The site on this Salmonella conjugal transfer protein poses a mixed chemical problem. Long, positively charged lysines and arginines share the surface with phenylalanines, methionines and a loop whose backbone is open to hydrogen bonding. A helical minibinder, here 86 residues long, has to cover the nonpolar groups while compensating the polar ones for the water they lose.

Target sequence: MKFYFVAVVMFFFVVNSAYAEKNKVDPNDPCDVYFCMAGMVYGNKSECQPAIKKFFSIQSFKKHHRFNPSKTFRERSKFLGQCSTADPAHVSKIMSKFGRMKG

Starting binder: DSETEIDIRKLIRMIEAEIKNVKSERKREKFENLLRRAKKLQKRNRKLDEEIKREGKSKKSERKLDKIEDELDEAYSEILKIFFSN

Computed backbone of the complex, before any changes:
């Protein structure tokens, strides 16, 4: 399977090189989010802003809007786990680094 | 251990991992500063937990916990801000 991660854009230099006629990154598609988050771990560039934003927007809170890192981790893991083609080792690496960060 | 203490410990472990892996000296210094803040927060939380264990919950102890949890939320957000900073 060929990945879209070749188009990953470095954060300190964002290049809007082309607005793709087909918007290939769907933030509601767990595989697109997995792909983009793997790119963040392994240094790839892409037009991944919507998918990255989606991943970090998955957040859970305690009462009084206190951030819940453990539940956030579980919800993000559940979302990525819906992608049946995702490599479990890569998911584990993504989650170890980013799974508890407050967006 | 309290739920807050567990979350502070996880925060500290995350920051320590970032210090180990970050290549930018400027970002490392920011993570080290955050680590010191997190460790101070941990000490305050442990003292509060002991106070509550000894004297029970009160409006005073609830206000102290609210401040600790606000700072904890800010620290969790700070990790991402440093990671993406220039």
């Amino acid at each position: 399977m060929k990945f879209y991660f070749v188009a990953v854009v470095m954060f300190f230099f964002v290049v809007n090189s082309a607005y793709a006629e087909k918007n290939k990154v769907d933030p509601n598609d767990p595989c697109d989010v997995y792909f983009c988050m793997a790119g963040m771990v392994y240094g790839n560039k892409s037009e991944c802003q919507p998918a990255i934003k989606k991943f970090f927007s998955i957040q859970s809170f305690k009462k009084h809007h206190r951030f819940n890192p453990s539940k956030t981790f579980r919800e993000r893991s559940k979302f990525l786990g819906q992608c049946s083609t995702a490599d479990p080792a890569h998911v584990s690496k993504i989650m170890s680094k980013f799974g508890r960060m407050k967006g | 251990d309290s739920e807050t203490e567990i979350d502070i410990r996880k925060l500290i472990r995350m920051i320590e991992a970032e210090i180990k892996n970050v290549k930018s000296e400027r970002k490392r210094e920011k993570f080290e500063n955050l680590l010191r803040r997190a460790k101070k927060l941990q000490k305050r939380n442990r003292k509060l937990d002991e106070e509550i264990k000894r004297e029970g919950k009160s409006k005073k102890s609830e206000r102290k916990l609210d401040k600790i949890e606000d700072e904890l939320d800010e620290a969790y957000s700070e990790i991402l801000k440093i990671f993406f900073s220039n």

All structures here are models, and every effect on binding is a computed estimate that no experiment has tested.

At the start, binder helix 1 runs past target K62, P69, S70, K97, R100 and M101. Binder helix 3 sets D66, E69, D70 and D73 around target R66, lays Y76 against target F67 and P69, and ends with F83 and F84 on a patch that includes target M40, F56 and F98. Each step mutates the best design so far.

## Step 1: N21E

With N21E in helix 1, computed binding goes up. Binder N21 has no stable partner on the target, whereas E21 forms a salt bridge with target K97, probably because it brings both extra reach and a complementary charge. Binder K10 and S77 also come to rest against target R100 and K102, respectively. The mutation is kept.

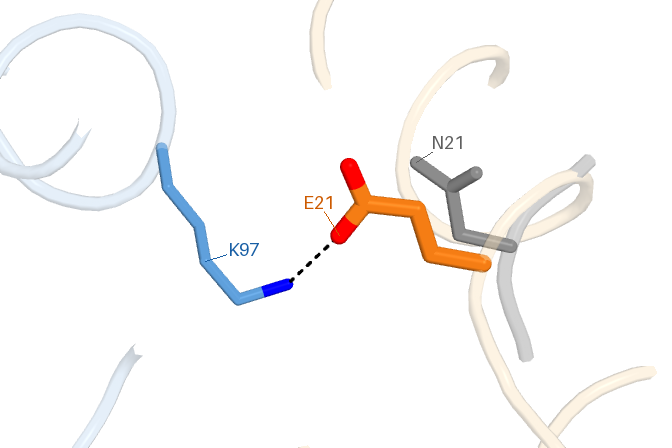
N21E beside target K97, with the old side chain in gray, the new one in orange and the target residue in blue. These views use one predicted model apiece and draw its polar contacts as dashes; a bond that most other predictions lack is treated as absent in the text.

## Step 2: L80T

L80T, in helix 3, ranks better. The leucine lies against target F56 and G103, while the threonine touches target M101 and hydrogen bonds to the backbone of target K102. A small polar side chain seems to suit this loop, since it can satisfy a backbone group that leucine cannot.

Other contacts shift too. Binder D7 and S77 gain hydrogen bonds to target S70 and K102, respectively, and binder K10 loses its bond to target S70. Binder E69 moves its salt bridge from target R66 to target K62, which loses one with binder E3. T80 carries forward.

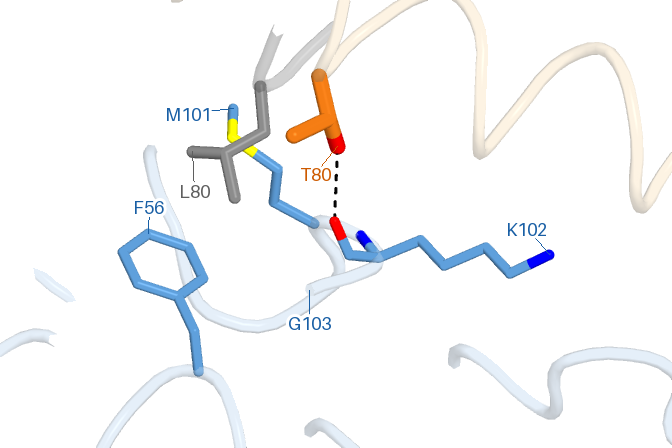
L80T with target F56, M101, K102 and G103.

## Step 3: D7Q+S77Q

The pair D7Q+S77Q ranks far worse than the best design so far. Before the change, binder D7 forms a salt bridge with target K62, touches target P69 and hydrogen bonds to target S70, while binder S77 bonds to target K102. The variant cannot be placed reliably on the target, so its contacts are unknown. Losing the charge at position 7 is a plausible cause, but either mutation could contribute. Both are dropped.

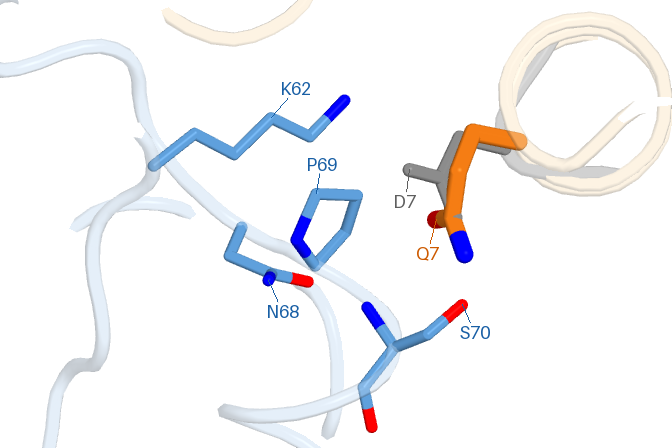
D7Q, with the variant laid onto the earlier design's pose, near target K62, N68, P69 and S70.

## Step 4: M14Y+E69Y

Predicted affinity is much lower with M14Y+E69Y. In helix 1, M14 lies across target R100 and M101. Its replacement keeps the R100 contact and hydrogen bonds to the backbone of target K97, but leaves M101. In helix 3, Y69 still touches target R66 but lacks the glutamate's salt bridge to target K62.

Binder D7 also loses target P69 and S70, although binder E3 and K10 regain their earlier polar contacts. The added bulk, the lost charge or both may be responsible, and neither tyrosine is kept.

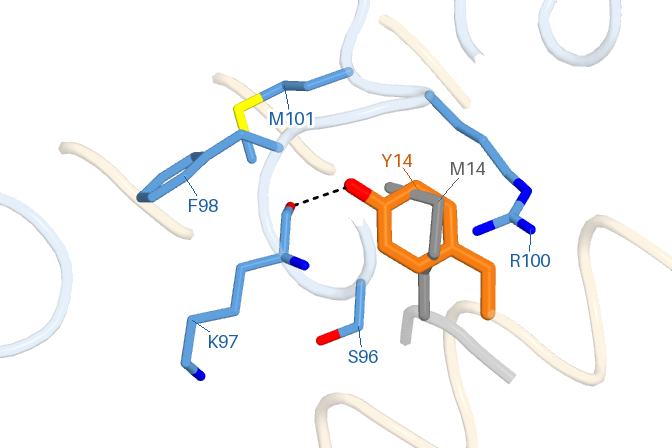
M14Y among target S96, K97, F98, R100 and M101.

## Step 5: D7Y

D7Y alone is predicted to bind far more weakly. No dependable model of the complex emerges, so the tyrosine's contacts cannot be described. The result does single out binder position 7 as sensitive: a large neutral ring cannot reproduce the salt bridge to target K62, and it may fit poorly beside target P69 and S70. The binder retains D7.

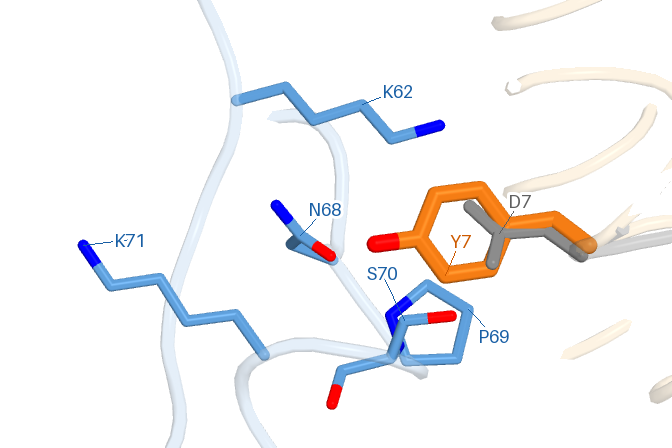
D7Y, superimposed on the earlier design's pose, with target K62, N68, P69, S70 and K71.

## Step 6: D70E

Lengthening an acid in helix 3 with D70E sends computed binding up. The contacts do not explain why. Binder D70 has a salt bridge with target R66, whereas E70 only grazes it, and the model also loses a backbone hydrogen bond between binder D66 and target R66 and the contact between binder T80 and target M101. E70 joins the best design so far.

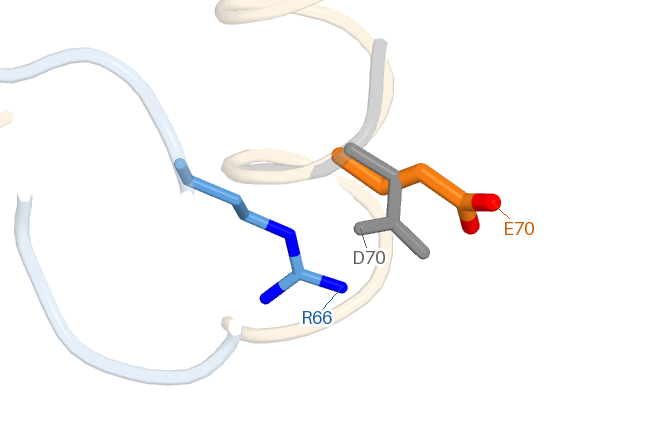
D70E next to target R66.

## Step 7: E70R+D73Q

E70R+D73Q, both in helix 3, ranks worse. Binder R70 now lies against target R66, bringing two positive charges together. Binder Q73 preserves the aspartate's hydrogen bond to the backbone of target F67 and touches target F67 and K102, but it gives up a salt bridge with K102 and contact with target R66.

Elsewhere, binder S77 loses its bond to target K102 and binder M14 leaves target M101, while binder E21 gains a salt bridge with target K93. Poorer charge matching is a likely reason for the decline, though the cost cannot be divided between the mutations. The pair is set aside.

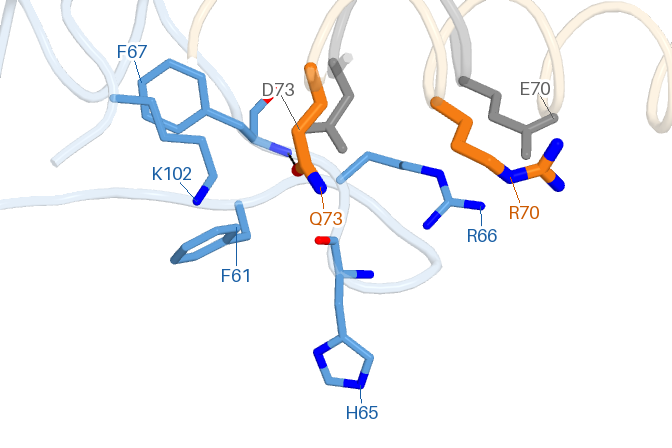
E70R+D73Q with target F61, H65, R66, F67 and K102.

## Step 8: E18R+D66N

Computed binding goes down sharply with E18R+D66N. In helix 1, E18 has a salt bridge with target K97, whereas R18 leans on that lysine and hydrogen bonds to its backbone. In helix 3, the salt bridge from D66 to target R66 becomes a hydrogen bond from the neutral N66. Both positions still reach their partners, and binder T80 regains target M101, which suggests that contact alone does not make up for the more positive charge. Neither mutation is retained.

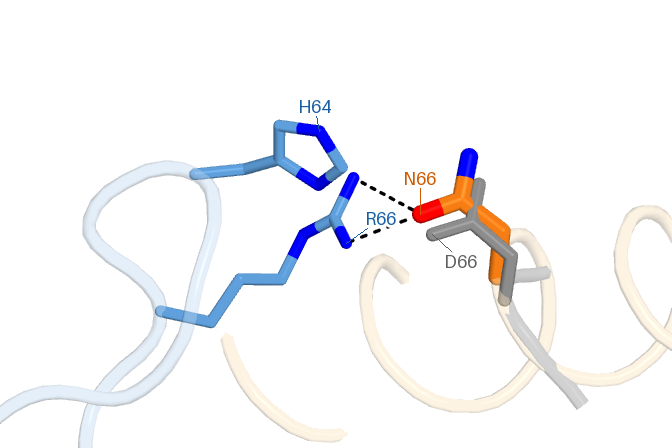
D66N near target H64 and R66.

## Step 9: K10D

The charge reversal K10D, in helix 1, is predicted to bind more tightly. Binder K10 rests against target R100 with their like charges close together. D10 stays in contact and forms a salt bridge with the arginine. No other contacts change, so replacing repulsion with attraction is the likely explanation. D10 carries forward.

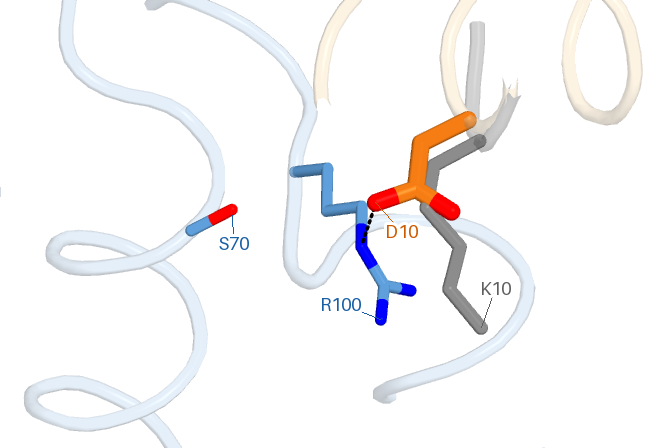
K10D with target S70 and R100.

## Step 10: T80D

T80D leaves predicted affinity about the same. Binder T80 hydrogen bonds to the backbone of target K102, while D80 bonds to the backbone of target G103 and touches both residues. The loop picks up further contacts from binder D73, S77 and F84, but binder M14 and F84 lose target M101 and M40, respectively. Either small polar residue appears able to engage this backbone, with no evident benefit from the charge. T80 stays.

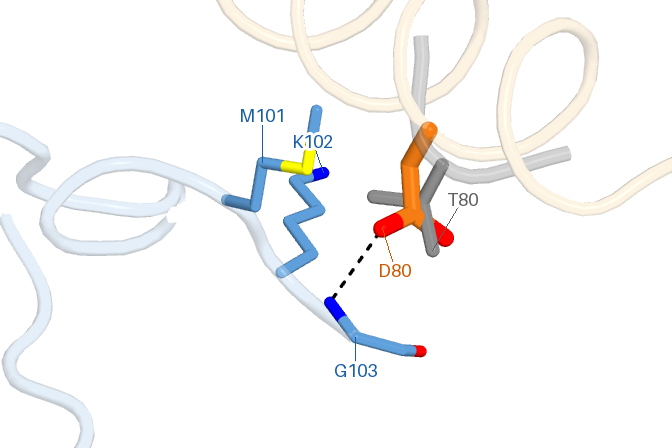
T80D beside target M101, K102 and G103.

## Step 11: F84E

With F84E, at the end of helix 3, predicted affinity is lower. The phenylalanine covers target M40 and F56, whereas the glutamate finds no lasting contact, and neighboring binder F83 loses touch with target K97. This part of the site is nonpolar, so an acid probably sacrifices hydrophobic burial without gaining a charged partner. The binder keeps F84.

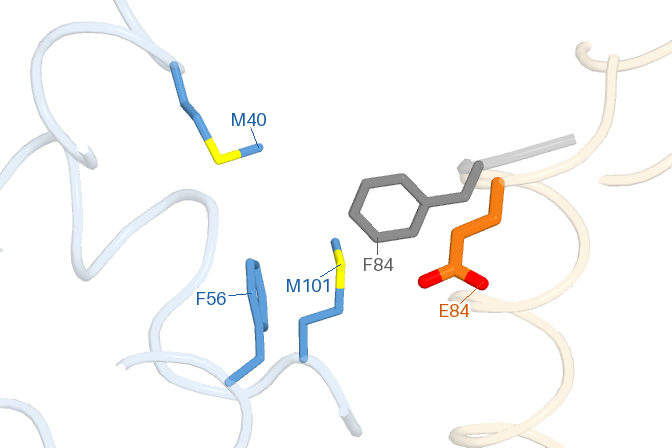
F84E with target M40, F56 and M101.

## Step 12: E69D+S77Y

The helix 3 pair E69D+S77Y is predicted to bind more weakly. The shorter D69 holds the salt bridge to target K62 but no longer packs against it. Binder Y77 lies against target K102 without the serine's hydrogen bond. Binder E70 and I79 gain contact with target R66 and M101, respectively, yet this apparently fails to offset the losses. Either mutation may be the cause, and both are dropped.

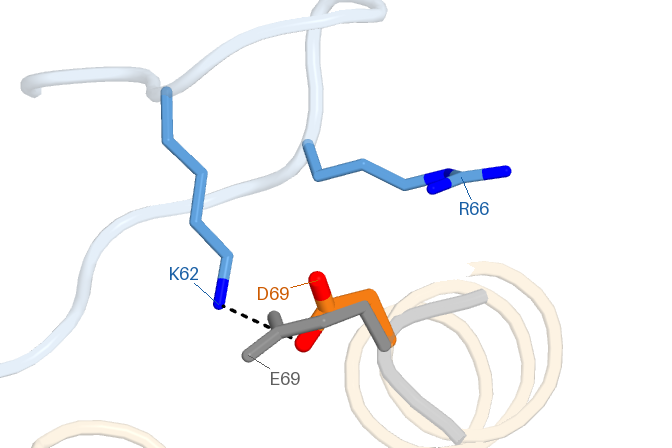
E69D with target K62 and R66.

## Step 13: E70S

E70S ranks about level with the best design so far. Like the glutamate, the serine makes only marginal contact with target R66. A negative charge therefore seems unnecessary at binder position 70, and the gain in step 6 may owe more to removing aspartate than to adding glutamate. E70 remains.

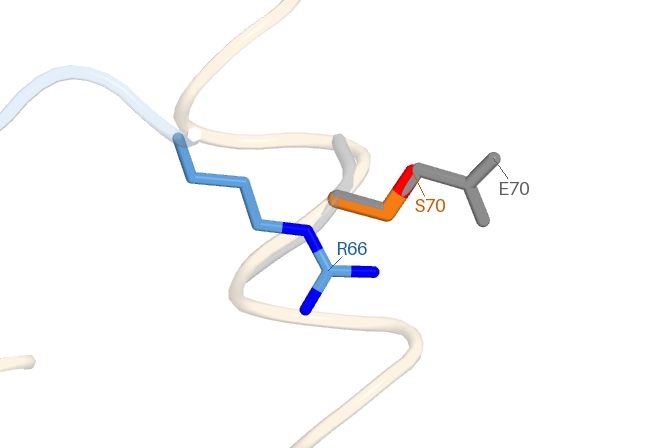
E70S next to target R66.

## Step 14: I6M

Computed binding is essentially unchanged by I6M in helix 1. Binder I6 just brushes target S70, and M6 has no consistent target contact. The position seems peripheral enough that swapping these nonpolar residues matters little. I6 is retained.

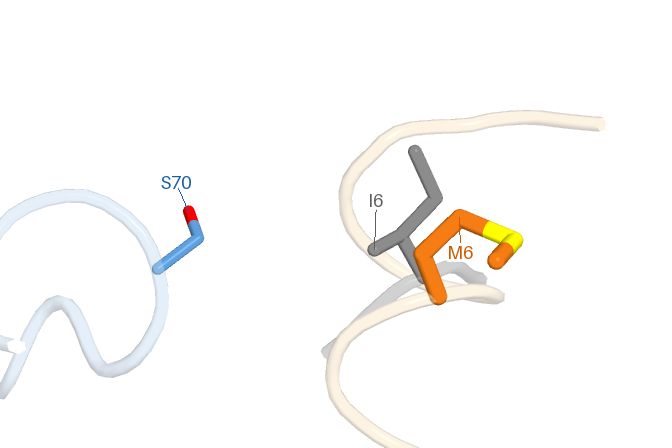
I6M near target S70.

## Step 15: E18Q+E21F

E18Q+E21F ranks worse. Both helix 1 glutamates form salt bridges with target K97, and neither replacement holds a contact with the target. Together with step 1, this suggests that the lysine is best met by at least one acid, although the two mutations are not separated here. The pair is discarded.

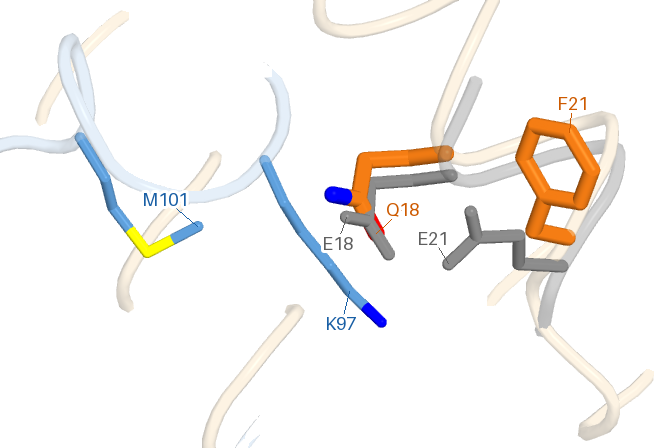
E18Q+E21F with target K97 and M101.

## Step 16: D7E+I79H

Predicted affinity is higher with D7E+I79H. Binder E7 keeps the salt bridge to target K62 and the contact with target P69, but loses the hydrogen bond to target S70. In helix 3, H79 settles against target M101, which I79 scarcely reaches.

Binder E3 gains a salt bridge with target K62, binder E69 switches its own from K62 to target R66, and binder Y76 adds contact with target K102. Binder E18 loses its bridge to target K97. The benefit could come from either mutation or from this wider rearrangement, and both are kept.

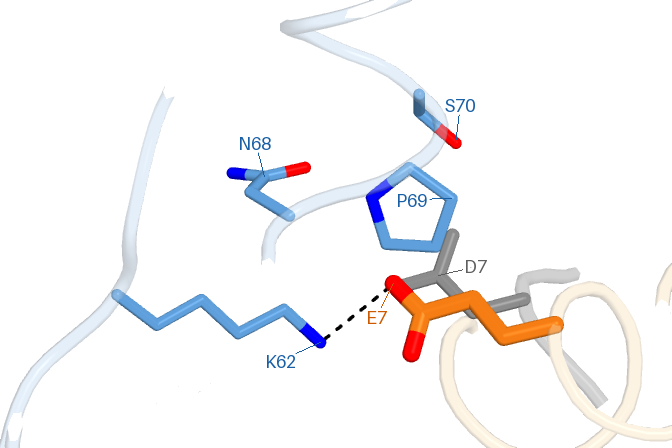
D7E with target K62, N68, P69 and S70.

## What the predictions favor

The best design overall comes from step 16 and carries D7E+K10D+N21E+D70E+I79H+L80T. It ranks far better than the start, and its interface is modeled with confidence.

Final binder: DSETEIEIRDLIRMIEAEIKEVKSERKREKFENLLRRAKKLQKRNRKLDEEIKREGKSKKSERKLDKIEEELDEAYSEHTKIFFSN

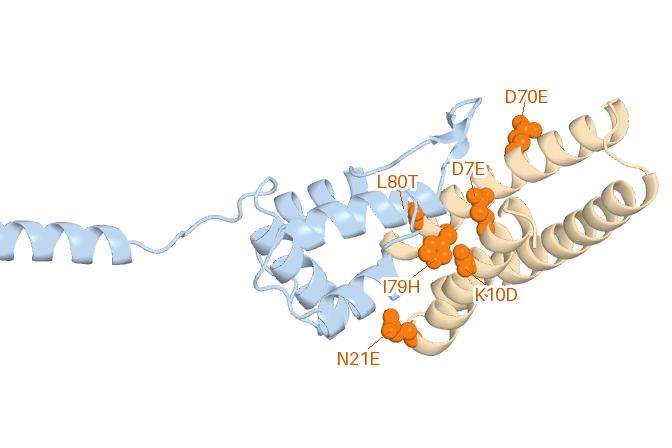
The whole final complex, with the target in pale blue, the binder in pale orange and side chains that differ from the start as orange spheres.

The predictions favor acids placed where they can reach the target's basic side chains. Single mutations support binder D10 opposite target R100 and binder E21 opposite target K97. At binder position 7, facing target K62, both aspartate and glutamate appear in well-ranked designs. Binder D66, E69 and D73 surround target R66, with D73 also engaging target K102 and the backbone of F67, though the evidence for these three comes only from paired mutations.

Along the target loop from R100 to G103, the models favor a small hydrogen-bonding residue, threonine or aspartate, at binder position 80. In the final model, binder S77 also bonds to target K102, and binder M14 and H79 cover target M101. Aromatic rings supply much of the remaining nonpolar contact, with binder Y76 on target F67 and P69, and binder F83 and F84 on the patch formed by target M40, F56, F98 and M101.

The predictions disfavor a positive charge facing target R100, a bulky neutral residue at binder position 7, and the removal of both acids near target K97. They also argue against adding acids indiscriminately: the charge brings no clear gain at binder positions 70 or 80, and glutamate at 84 lowers computed binding where the target presents a hydrophobic surface.